Mutations in an antibody Fv directed at a GNAT family acetyltransferase

The target is a GNAT family acetyltransferase, or one domain of it: MIRKVSIKDAKYLRDITAEELGYDVTLEFMERQIKKLVVDEEKHFIIVYEKEEIGIPIGYVHAELYESIYSEPMFNVLGLAVTKHCQTSGVGRALMEALEEEAKRRNLIGIRLNSSEKRMNAHQFYEHIGYISDKKQKRFLKVF

The starting Fv, with heavy and light chains each numbered sequentially: VH: QITLKESGPTLVKPTQTLTLTCTVSGFSLTDFGVHWIRQPPGKALEWLGVIFKNGKTHYNAAFMSRLTITKDNSKNQVVLTMNNMDPVDTATYYCARLLRVEDYGSYWGQGTLVTVSS VL: DIQMTQSPSSLSASVGDRVTITCKASQDVYRWLAWYQQKPGKAPKLLIYDATKRATGVPDRFSGSGYGTDFTFTISSLQPEDIATYFCQQLDKTPFTFGQGTKLEIK

In silico complex, binder last:
């Protein structure tokens, strides 16, 4: 079952994010971020796939509204993660389909994302569900 | 406070139908599923089935031919019906709300002993 | 159906001892495993969920470990009130099967 994220999902989303995406943050940090971001429903769209038998989230997708002065709005996927135990059961596809339905409901022109060159399994997944890899980009960072 | 309580007959004759009612409080049946589990005296727990928040049911195949779980959301009641009772079905019957992300816990009724004898 | 094999079926230990109970699943259940304590005439009480996490109000002496098919439940320092039967349950696939139980007694 797919539904909007709840603050109570934080401990499962923290574990999924650390295990599948490699971002290991504290539970308190994850709770604070979820609480902050769900207030702005136009900017952030976060949905979970709930294991219906016991009500536990086993995957999620987080998208933000992406717009510039020279482009129509679309979703930018910030994270998609599914527990490894369930990665062959169609959960990731169901989450992306639900994101696509929301994008269409909002009249967005599409969905975009970046994926690290090292994430070969993620690349295959996106291509299998109809996404096109059309360019490579360098990431530049300056910390203050 | 979350509670579940089983009610119904404590003595049933062989071949009769058992009907047990689980009355819940402190949560809505539209938000949570309820499971039925039994325990024969001195033996292991046996999972019987579940009715989910959307009304869908899953049954243990060993009991599926004679087991029905229904609910009334407005009455906060979940009903177990088990046909063709036999002395081997003598057990304590529990209803339970199993693990949920919202509370990090499980809630069980106190159980009711059902004896099947002639 | 997923078979849960629990061992030992019974054990006897002294107050202060470290107690270990194991549970083996016939197929991968990831971390969706619970441990329960059941005292005579009472409903089971959840101690450990998600294989390793203590339920609310459960003392620190109770712990769980494991992943996939092999799970361990530990009482670090046995107390007199810990006399009970202990069960594991997998919560991955219906039917949500239980281990046969471990009866724990104090010497």
């Amino acid at each position: 079952m797919i539904r909007k994220v709840s603050i109570k999902d934080a401990k499962y989303l923290r574990d999924i994010t650390a295990e599948e995406l490699g971002y290991d943050v504290t539970l308190e940090f994850m709770e604070r971020q979820i609480k902050k971001l769900v207030v702005d429903e136009e900017k952030h769209f976060i949905i979970v796939y709930e294991k219906e038998e016991i009500g536990i989230p086993i995957g999620y997708v987080h998208a933000e509204l992406y717009e510039s002065i020279y482009s129509e709005p679309m979703f930018n996927v910030l994270g998609l993660a599914v527990t490894k135990h369930c990665q062959t059961s169609g959960v990731g596809r169901a989450l992306m389909e639900a994101l696509e339905e929301e994008a269409k409901r909002r009249n967005l022109i599409g969905i975009r994302l970046n994926s690290s060159e090292k994430r070969m399994n993620a690349h295959q997944f996106y291509e299998h569900i109809g996404y096109i890899s059309d360019k490579k980009q360098k990431r530049f960072l300056k910390v203050f | 406070q979350i509670t579940l309580k089983e009610s119904g007959p404590t003595l049933v004759k062989p071949t009769q139908t058992l009907t047990l009612t689980c009355t819940v409080s402190g949560f809505s049946l539209t938000d949570f599923g309820v499971h039925w589990i039994r325990q024969p005296p001195g033996k292991a727990l046996e999972w019987l089935g579940v009715i989910f928040k959307n009304g869908k049911t899953h049954y243990n195949a060993a009991f599926m031919s004679r087991l029905t779980i229904t609910k009334d959301n407005s009455k906060n009641q979940v009903v177990l019906t088990m046909n063709n009772m036999d002395p081997v079905d003598t057990a304590t019957y529990y209803c339970a709300r199993l693990l949920r992300v919202e509370d990090y816990g499980s809630y069980w009724g106190q159980g009711t002993l059902v004896t099947v004898s002639s | 159906d997923i078979q849960m094999t629990q061992s030992p079926s019974s054990l006897s230990a002294s107050v202060g001892d470290r107690v270990t109970i194991t549970c083996k699943a016939s197929q991968d259940v990831y971390r969706w495993l619970a441990w329960y304590q059941q005292k005579p005439g009472k409903a089971p009480k959840l101690l450990i969920y998600d294989a390793t996490k203590r339920a609310t109000g459960v003392p620190d002496r109770f712990s769980g470990s494991g992943y996939g098919t092999d799970f361990t439940f530990t009482i670090s320092s046995l107390q007199p009130e810990d006399i009970a039967t202990y069960f594991c349950q997998q919560l991955d696939k219906t039917p949500f099967t239980f281990g046969q139980g471990t009866k724990l007694e104090i010497k």

All structures and outcomes here come from a structure prediction model, and real binding may differ.

1. The first variant has arginine in place of light Tyr30 and serine in place of light Asp92. It scores far below the starting design. In that design, light Tyr30 hydrogen-bonds to target Glu19 and lies against target Thr83 and His85, while light Asp92 forms a salt bridge with target Lys51 and hydrogen-bonds to target His85. The model cannot place the variant reliably, so its new contacts are unknown. Losing the ring and the carboxylate around target His85 is a plausible cause, but their effects cannot be separated.

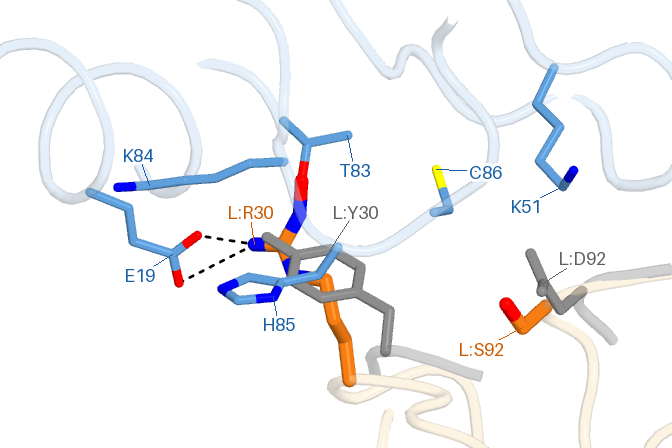
Arginine in place of light Tyr30 and serine in place of light Asp92, near target Glu19, Lys51 and His85, with old side chains gray, new ones orange and target residues blue. Dashes in these pictures mark polar contacts in a single prediction; the text follows the consensus of the predictions, so the two can differ.

2. With aspartate in place of heavy Leu99, the antibody is predicted to bind more weakly than the starting design. The leucine only grazes target Tyr12, Ile54 and Ile56, and the variant yields no dependable binding geometry. These neighbors are largely nonpolar, so a carboxylate would probably give up water without finding a partner to compensate.

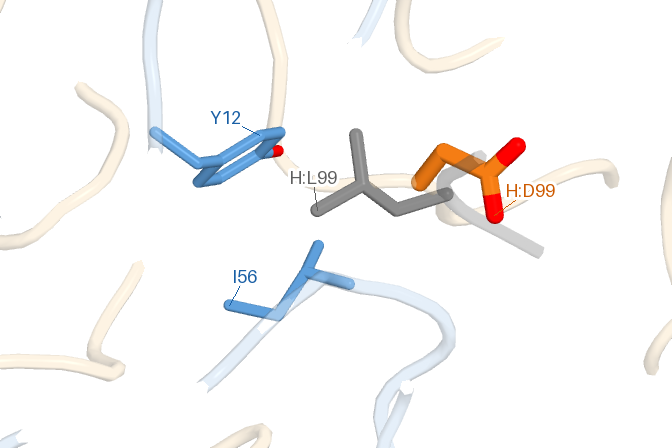
Aspartate in place of heavy Leu99, beside target Tyr12 and Ile56.

3. Tyrosine in place of heavy Asn54, together with isoleucine in place of light Arg31, gives a variant far inferior to the start by the score. The asparagine hydrogen-bonds to target Glu52, and the arginine pairs with target Glu19. Where the new side chains would lie is uncertain. Isoleucine cannot form a salt bridge, and tyrosine holds its polar group much farther out than asparagine does, so either mutation may leave an acidic target residue less well satisfied.

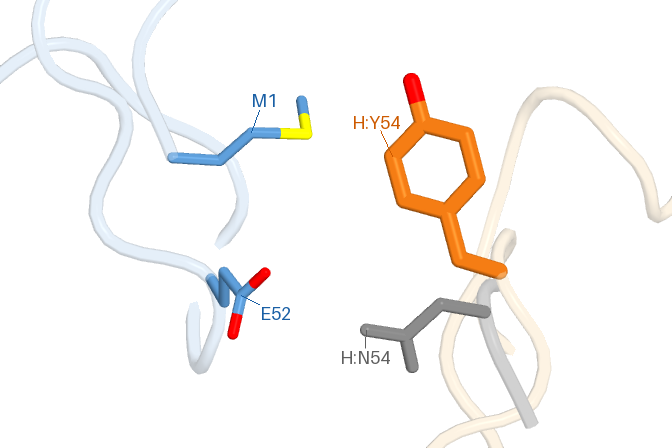
Tyrosine in place of heavy Asn54, with target Met1 and Glu52.

4. This variant carries arginine in place of heavy His35 and tyrosine in place of light Val29. By the model, it is much less likely to bind than the start. Both original residues make only glancing contact, the histidine with target Glu53 and the valine with target His85. No trustworthy complex emerges, and those slight contacts do not explain so large a drop. The bulkier replacements may disturb the packing that supports the antibody's loops.

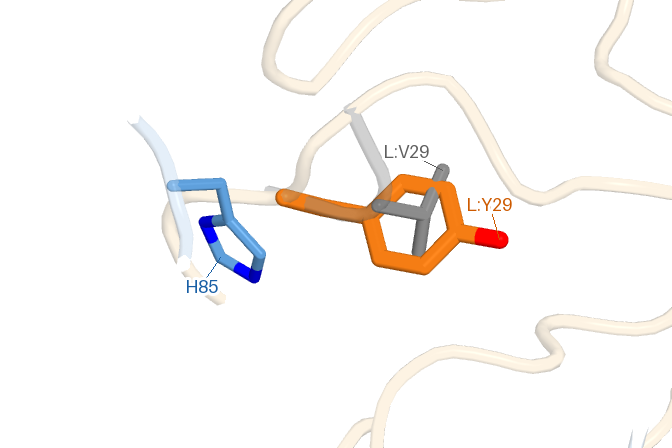
Tyrosine in place of light Val29, next to target His85.

5. Tyrosine in place of heavy Val101, in CDR-H3, scores far below the starting design. The valine rests against target Tyr12 and Pro57, whereas the tyrosine variant cannot be positioned with confidence. As this is the only mutation, the loss belongs to this position. A reasonable inference is that the space is too tight for an aromatic ring.

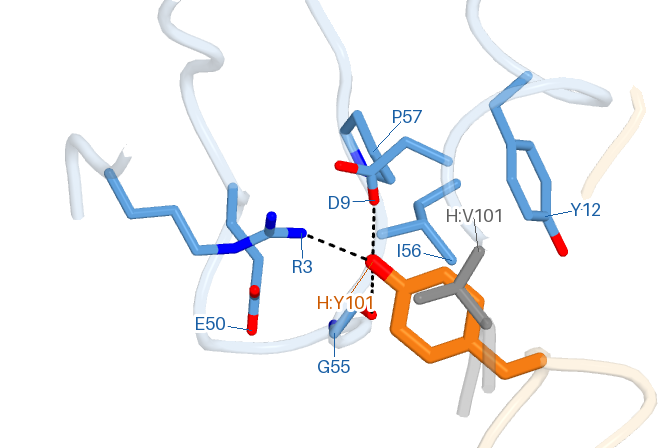
Tyrosine in place of heavy Val101, among target Arg3, Asp9, Tyr12 and Pro57.

6. Serine in place of heavy Arg100 is combined with glutamate in place of heavy Val101. Predicted binding is much weaker, and the start remains the best design so far. There, the arginine forms a salt bridge with target Glu50 and lies against target Gly55. The variant has no reliable placement. Glutamate may be too long for the valine's site, or be repelled by nearby target Asp9, although the serine could also contribute.

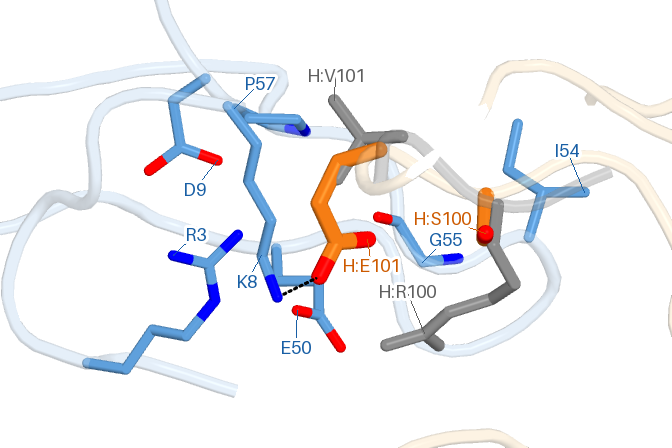
Serine in place of heavy Arg100 and glutamate in place of heavy Val101, with target Arg3, Asp9, Glu50 and Gly55.

7. With leucine in place of heavy Phe52, in CDR-H2, the antibody is predicted to bind more tightly than the start. The phenylalanine lies against target Glu52 and Glu53, and the leucine keeps only the contact with Glu52. Elsewhere, heavy His35 and heavy Tyr104 gain hydrogen bonds to the target backbone, at Glu53 and Lys8 respectively, while light Asp92 loses its salt bridge to target Lys51. A smaller side chain that is still nonpolar may let the heavy chain settle closer. This variant becomes the best design so far.

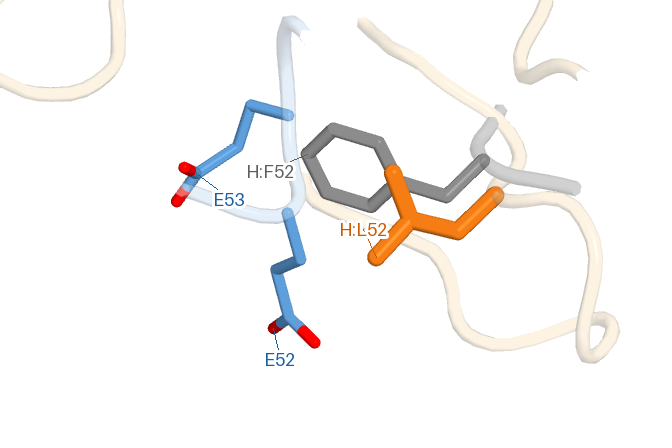
Leucine in place of heavy Phe52, beside target Glu52 and Glu53.

8. Adding alanine in place of heavy Gly33 and serine in place of light Lys53 gives a design that scores above variant 7. The glycine has no consistent target contact, and the alanine just reaches target Glu52 and Glu53. The serine gives up the lysine's salt bridge to target Asp15 and only brushes target Lys11. That target lysine now pairs with light Asp50 and loses its hydrogen bond to light Tyr49, while heavy His35 and Leu52 gain packing against target Glu53. Removing a positive charge near target Lys11 may help, as may the added methyl group, but neither is tested alone. Both mutations are carried forward.

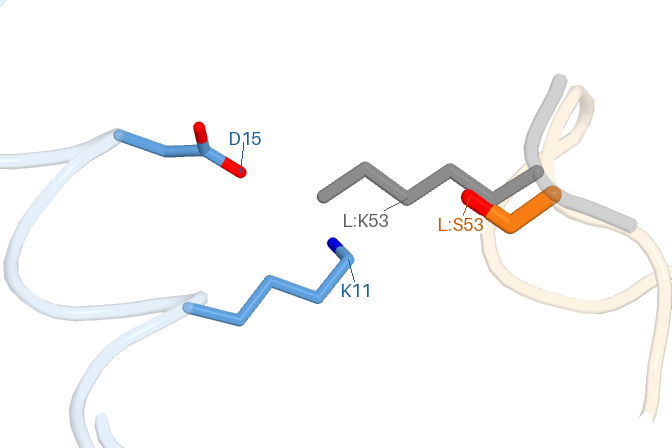
Serine in place of light Lys53, with target Lys11 and Asp15.

9. Tyrosine in place of light Trp32 and lysine in place of light Leu91 make a design inferior to variant 8 by the score. The tryptophan spreads across target Lys51, Ile56, Ile58, Thr83, His85 and Cys86, of which the tyrosine reaches only Ile56 and His85. The lysine still lies against target Ile54, but the backbone hydrogen bond from this position to target Lys51 is gone. Reduced aromatic coverage is a likely cost, and a charge beside an isoleucine may be another.

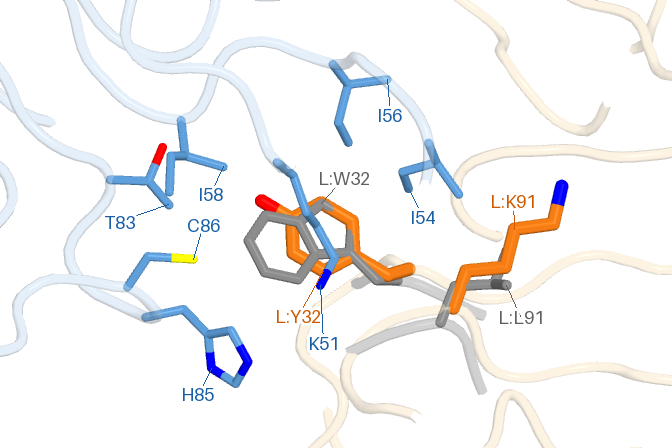
Tyrosine in place of light Trp32 and lysine in place of light Leu91, with target Lys51, Ile54, Ile56 and His85.

10. Phenylalanine in place of heavy Tyr104 scores about level with variant 8. Either ring sits against target Lys11 and Tyr12, which suggests that the ring does the work and the hydroxyl adds little. The best design so far keeps its tyrosine.

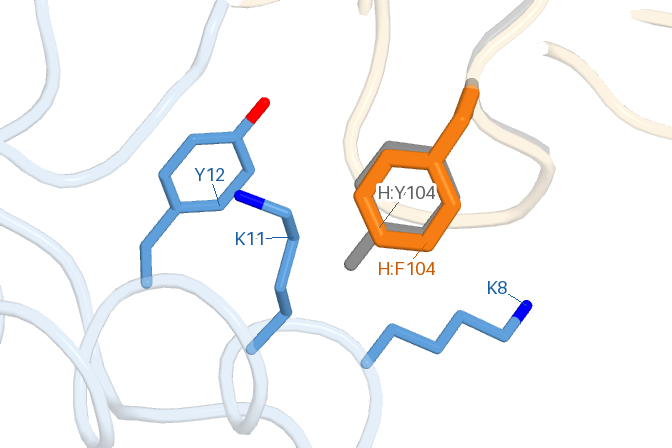
Phenylalanine in place of heavy Tyr104, near target Lys8, Lys11 and Tyr12.

11. With glutamine in place of heavy Leu52 and arginine in place of light Ser53, the antibody is less likely to bind than variant 8, by the model. The leucine's packing against target Glu52 and Glu53 dwindles to a light touch. The arginine restores a salt bridge to target Asp15 but brings its positive charge up against target Lys11, which trades its salt bridge with light Asp50 for a hydrogen bond to light Tyr49. Heavy Glu102 also gains contact with target Lys8. Looser packing, charge repulsion or both appear to outweigh the added contacts.

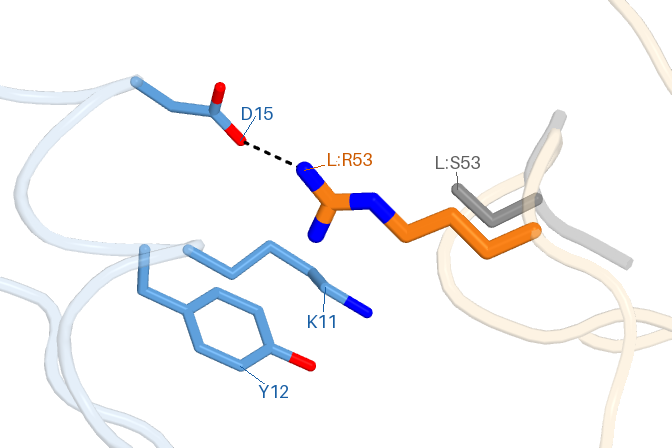
Arginine in place of light Ser53, with target Lys11, Tyr12 and Asp15.

12. Histidine in place of light Arg31 is predicted to weaken binding relative to variant 8. The arginine's salt bridge with target Glu19 disappears, and the histidine finds no lasting contact. Light Tyr30 and Trp32 also lose their packing against target Thr83, as does heavy Tyr104 against target Lys11. Histidine is shorter and mostly uncharged, so this position seems to need reach and positive charge, which the isoleucine of variant 3 also lacks.

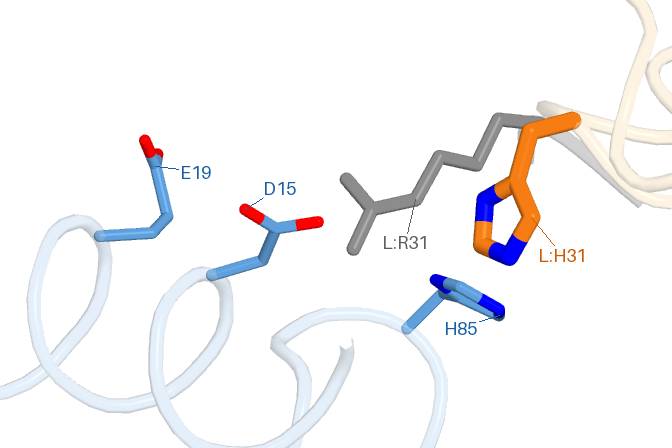
Histidine in place of light Arg31, with target Asp15, Glu19 and His85.

13. This variant has histidine in place of heavy Val50 and isoleucine in place of heavy Glu102, and it scores far below variant 8. Each mutation turns a marginal contact into a closer one, the histidine with target Glu53 and the isoleucine with target Lys8. However, heavy His35 and Leu52 no longer pack against target Glu53, and light Trp32 loses target Thr83. The new histidine may crowd its neighbors, and the isoleucine removes a negative charge near a target lysine. Closer contact at a mutated site need not improve the whole interface.

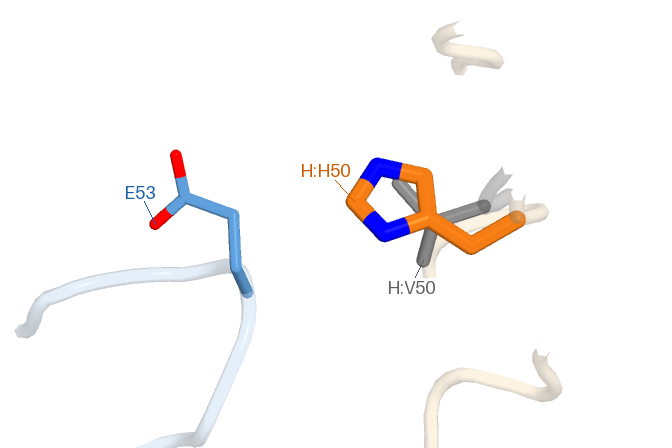
Histidine in place of heavy Val50, beside target Glu53.

14. Threonine in place of heavy Arg100 and serine in place of heavy Val101 give a design superior to variant 8 by the score. In variant 8 the arginine sits close to the like-charged target Arg3. Threonine removes that charge and keeps the contact with target Gly55. The valine lies against target Lys8, Tyr12, Ile56 and Pro57. Serine retains only Tyr12 of these, but hydrogen-bonds to target Arg3, Asp9 and the backbone of Gly55. Heavy Glu102 gains a salt bridge with target Lys8 and light Phe96 reaches target Ile54, although heavy His35 loses its packing against target Glu53. Set beside variants 5 and 6, this suggests that heavy position 101 needs a small residue, though relief of repulsion may also explain the gain. Both mutations are kept.

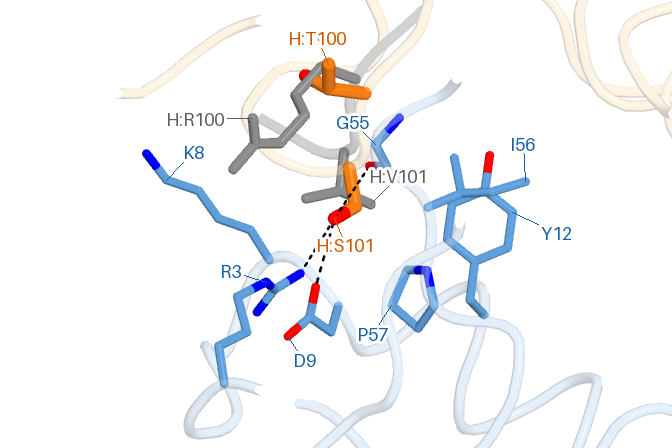
Threonine in place of heavy Arg100 and serine in place of heavy Val101, with target Arg3, Asp9, Tyr12 and Gly55.

15. With asparagine in place of heavy Lys56 and tyrosine in place of light Thr94, the antibody is predicted to bind far more weakly than variant 14. The lysine's salt bridge to target Glu52 is lost, and the asparagine makes no persistent contact. The tyrosine, like the threonine, lies against target Glu53, but that residue loses its hydrogen bond from heavy His35 and its packing with heavy Leu52. Contact with target Ile56 passes from heavy Leu99 to heavy Ser101, and light Asp92 regains its salt bridge to target Lys51. The missing charge, crowding by the ring, or both probably loosen the hold on the target's acidic loop.

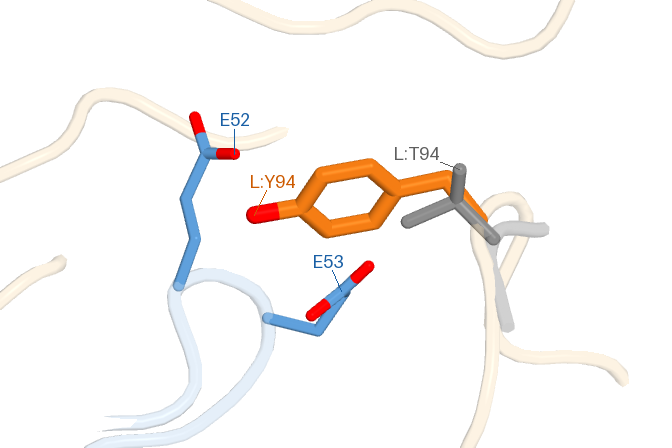
Tyrosine in place of light Thr94, near target Glu52 and Glu53.

Variant 14 is the best design overall and scores far above the start, with a confidently predicted interface. It carries forward heavy Ala33, Leu52, Thr100 and Ser101, and light Ser53.

Its sequence is: VH: QITLKESGPTLVKPTQTLTLTCTVSGFSLTDFAVHWIRQPPGKALEWLGVILKNGKTHYNAAFMSRLTITKDNSKNQVVLTMNNMDPVDTATYYCARLLTSEDYGSYWGQGTLVTVSS VL: DIQMTQSPSSLSASVGDRVTITCKASQDVYRWLAWYQQKPGKAPKLLIYDATSRATGVPDRFSGSGYGTDFTFTISSLQPEDIATYFCQQLDKTPFTFGQGTKLEIK

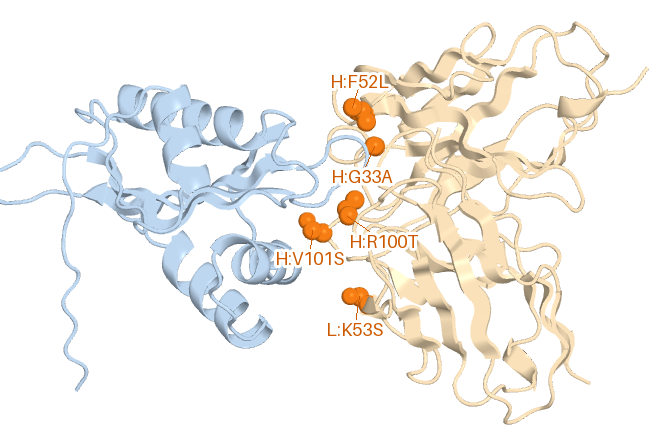
The whole final complex, with the target pale blue, the antibody pale orange and the side chains that differ from the start as orange spheres.

The predictions favor a binder that surrounds the target loop from Lys51 to Pro57 and matches its changing chemistry. Target Glu52 and Glu53 suit a positive charge at heavy position 56, hydrogen-bonding histidines at heavy 35 and 58, and a medium-sized nonpolar residue at heavy 52. Target Ile54 and Ile56 suit nonpolar partners: heavy Leu98 and Leu99, light Leu91 and Phe96, and the broad ring of light Trp32. Beside target Gly55, small hydroxyl-bearing residues are favored as a pair at heavy 100 and 101.

Around that loop, the model favors complementary charges, with light Arg31 facing target Glu19, light Asp50 facing target Lys11 and heavy Glu102 facing target Lys8. Light Tyr30 and Asp92 hold target His85, and either tyrosine or phenylalanine serves at heavy 104.

The predictions argue most directly against aspartate at heavy 99, a large ring at heavy 101 and the loss of light Arg31. Less certainly, because the mutations come in pairs, they argue against positive charge near target Arg3 or Lys11, a smaller ring at light 32, and extra bulk around target Glu53 from heavy 35, heavy 50 or light 94.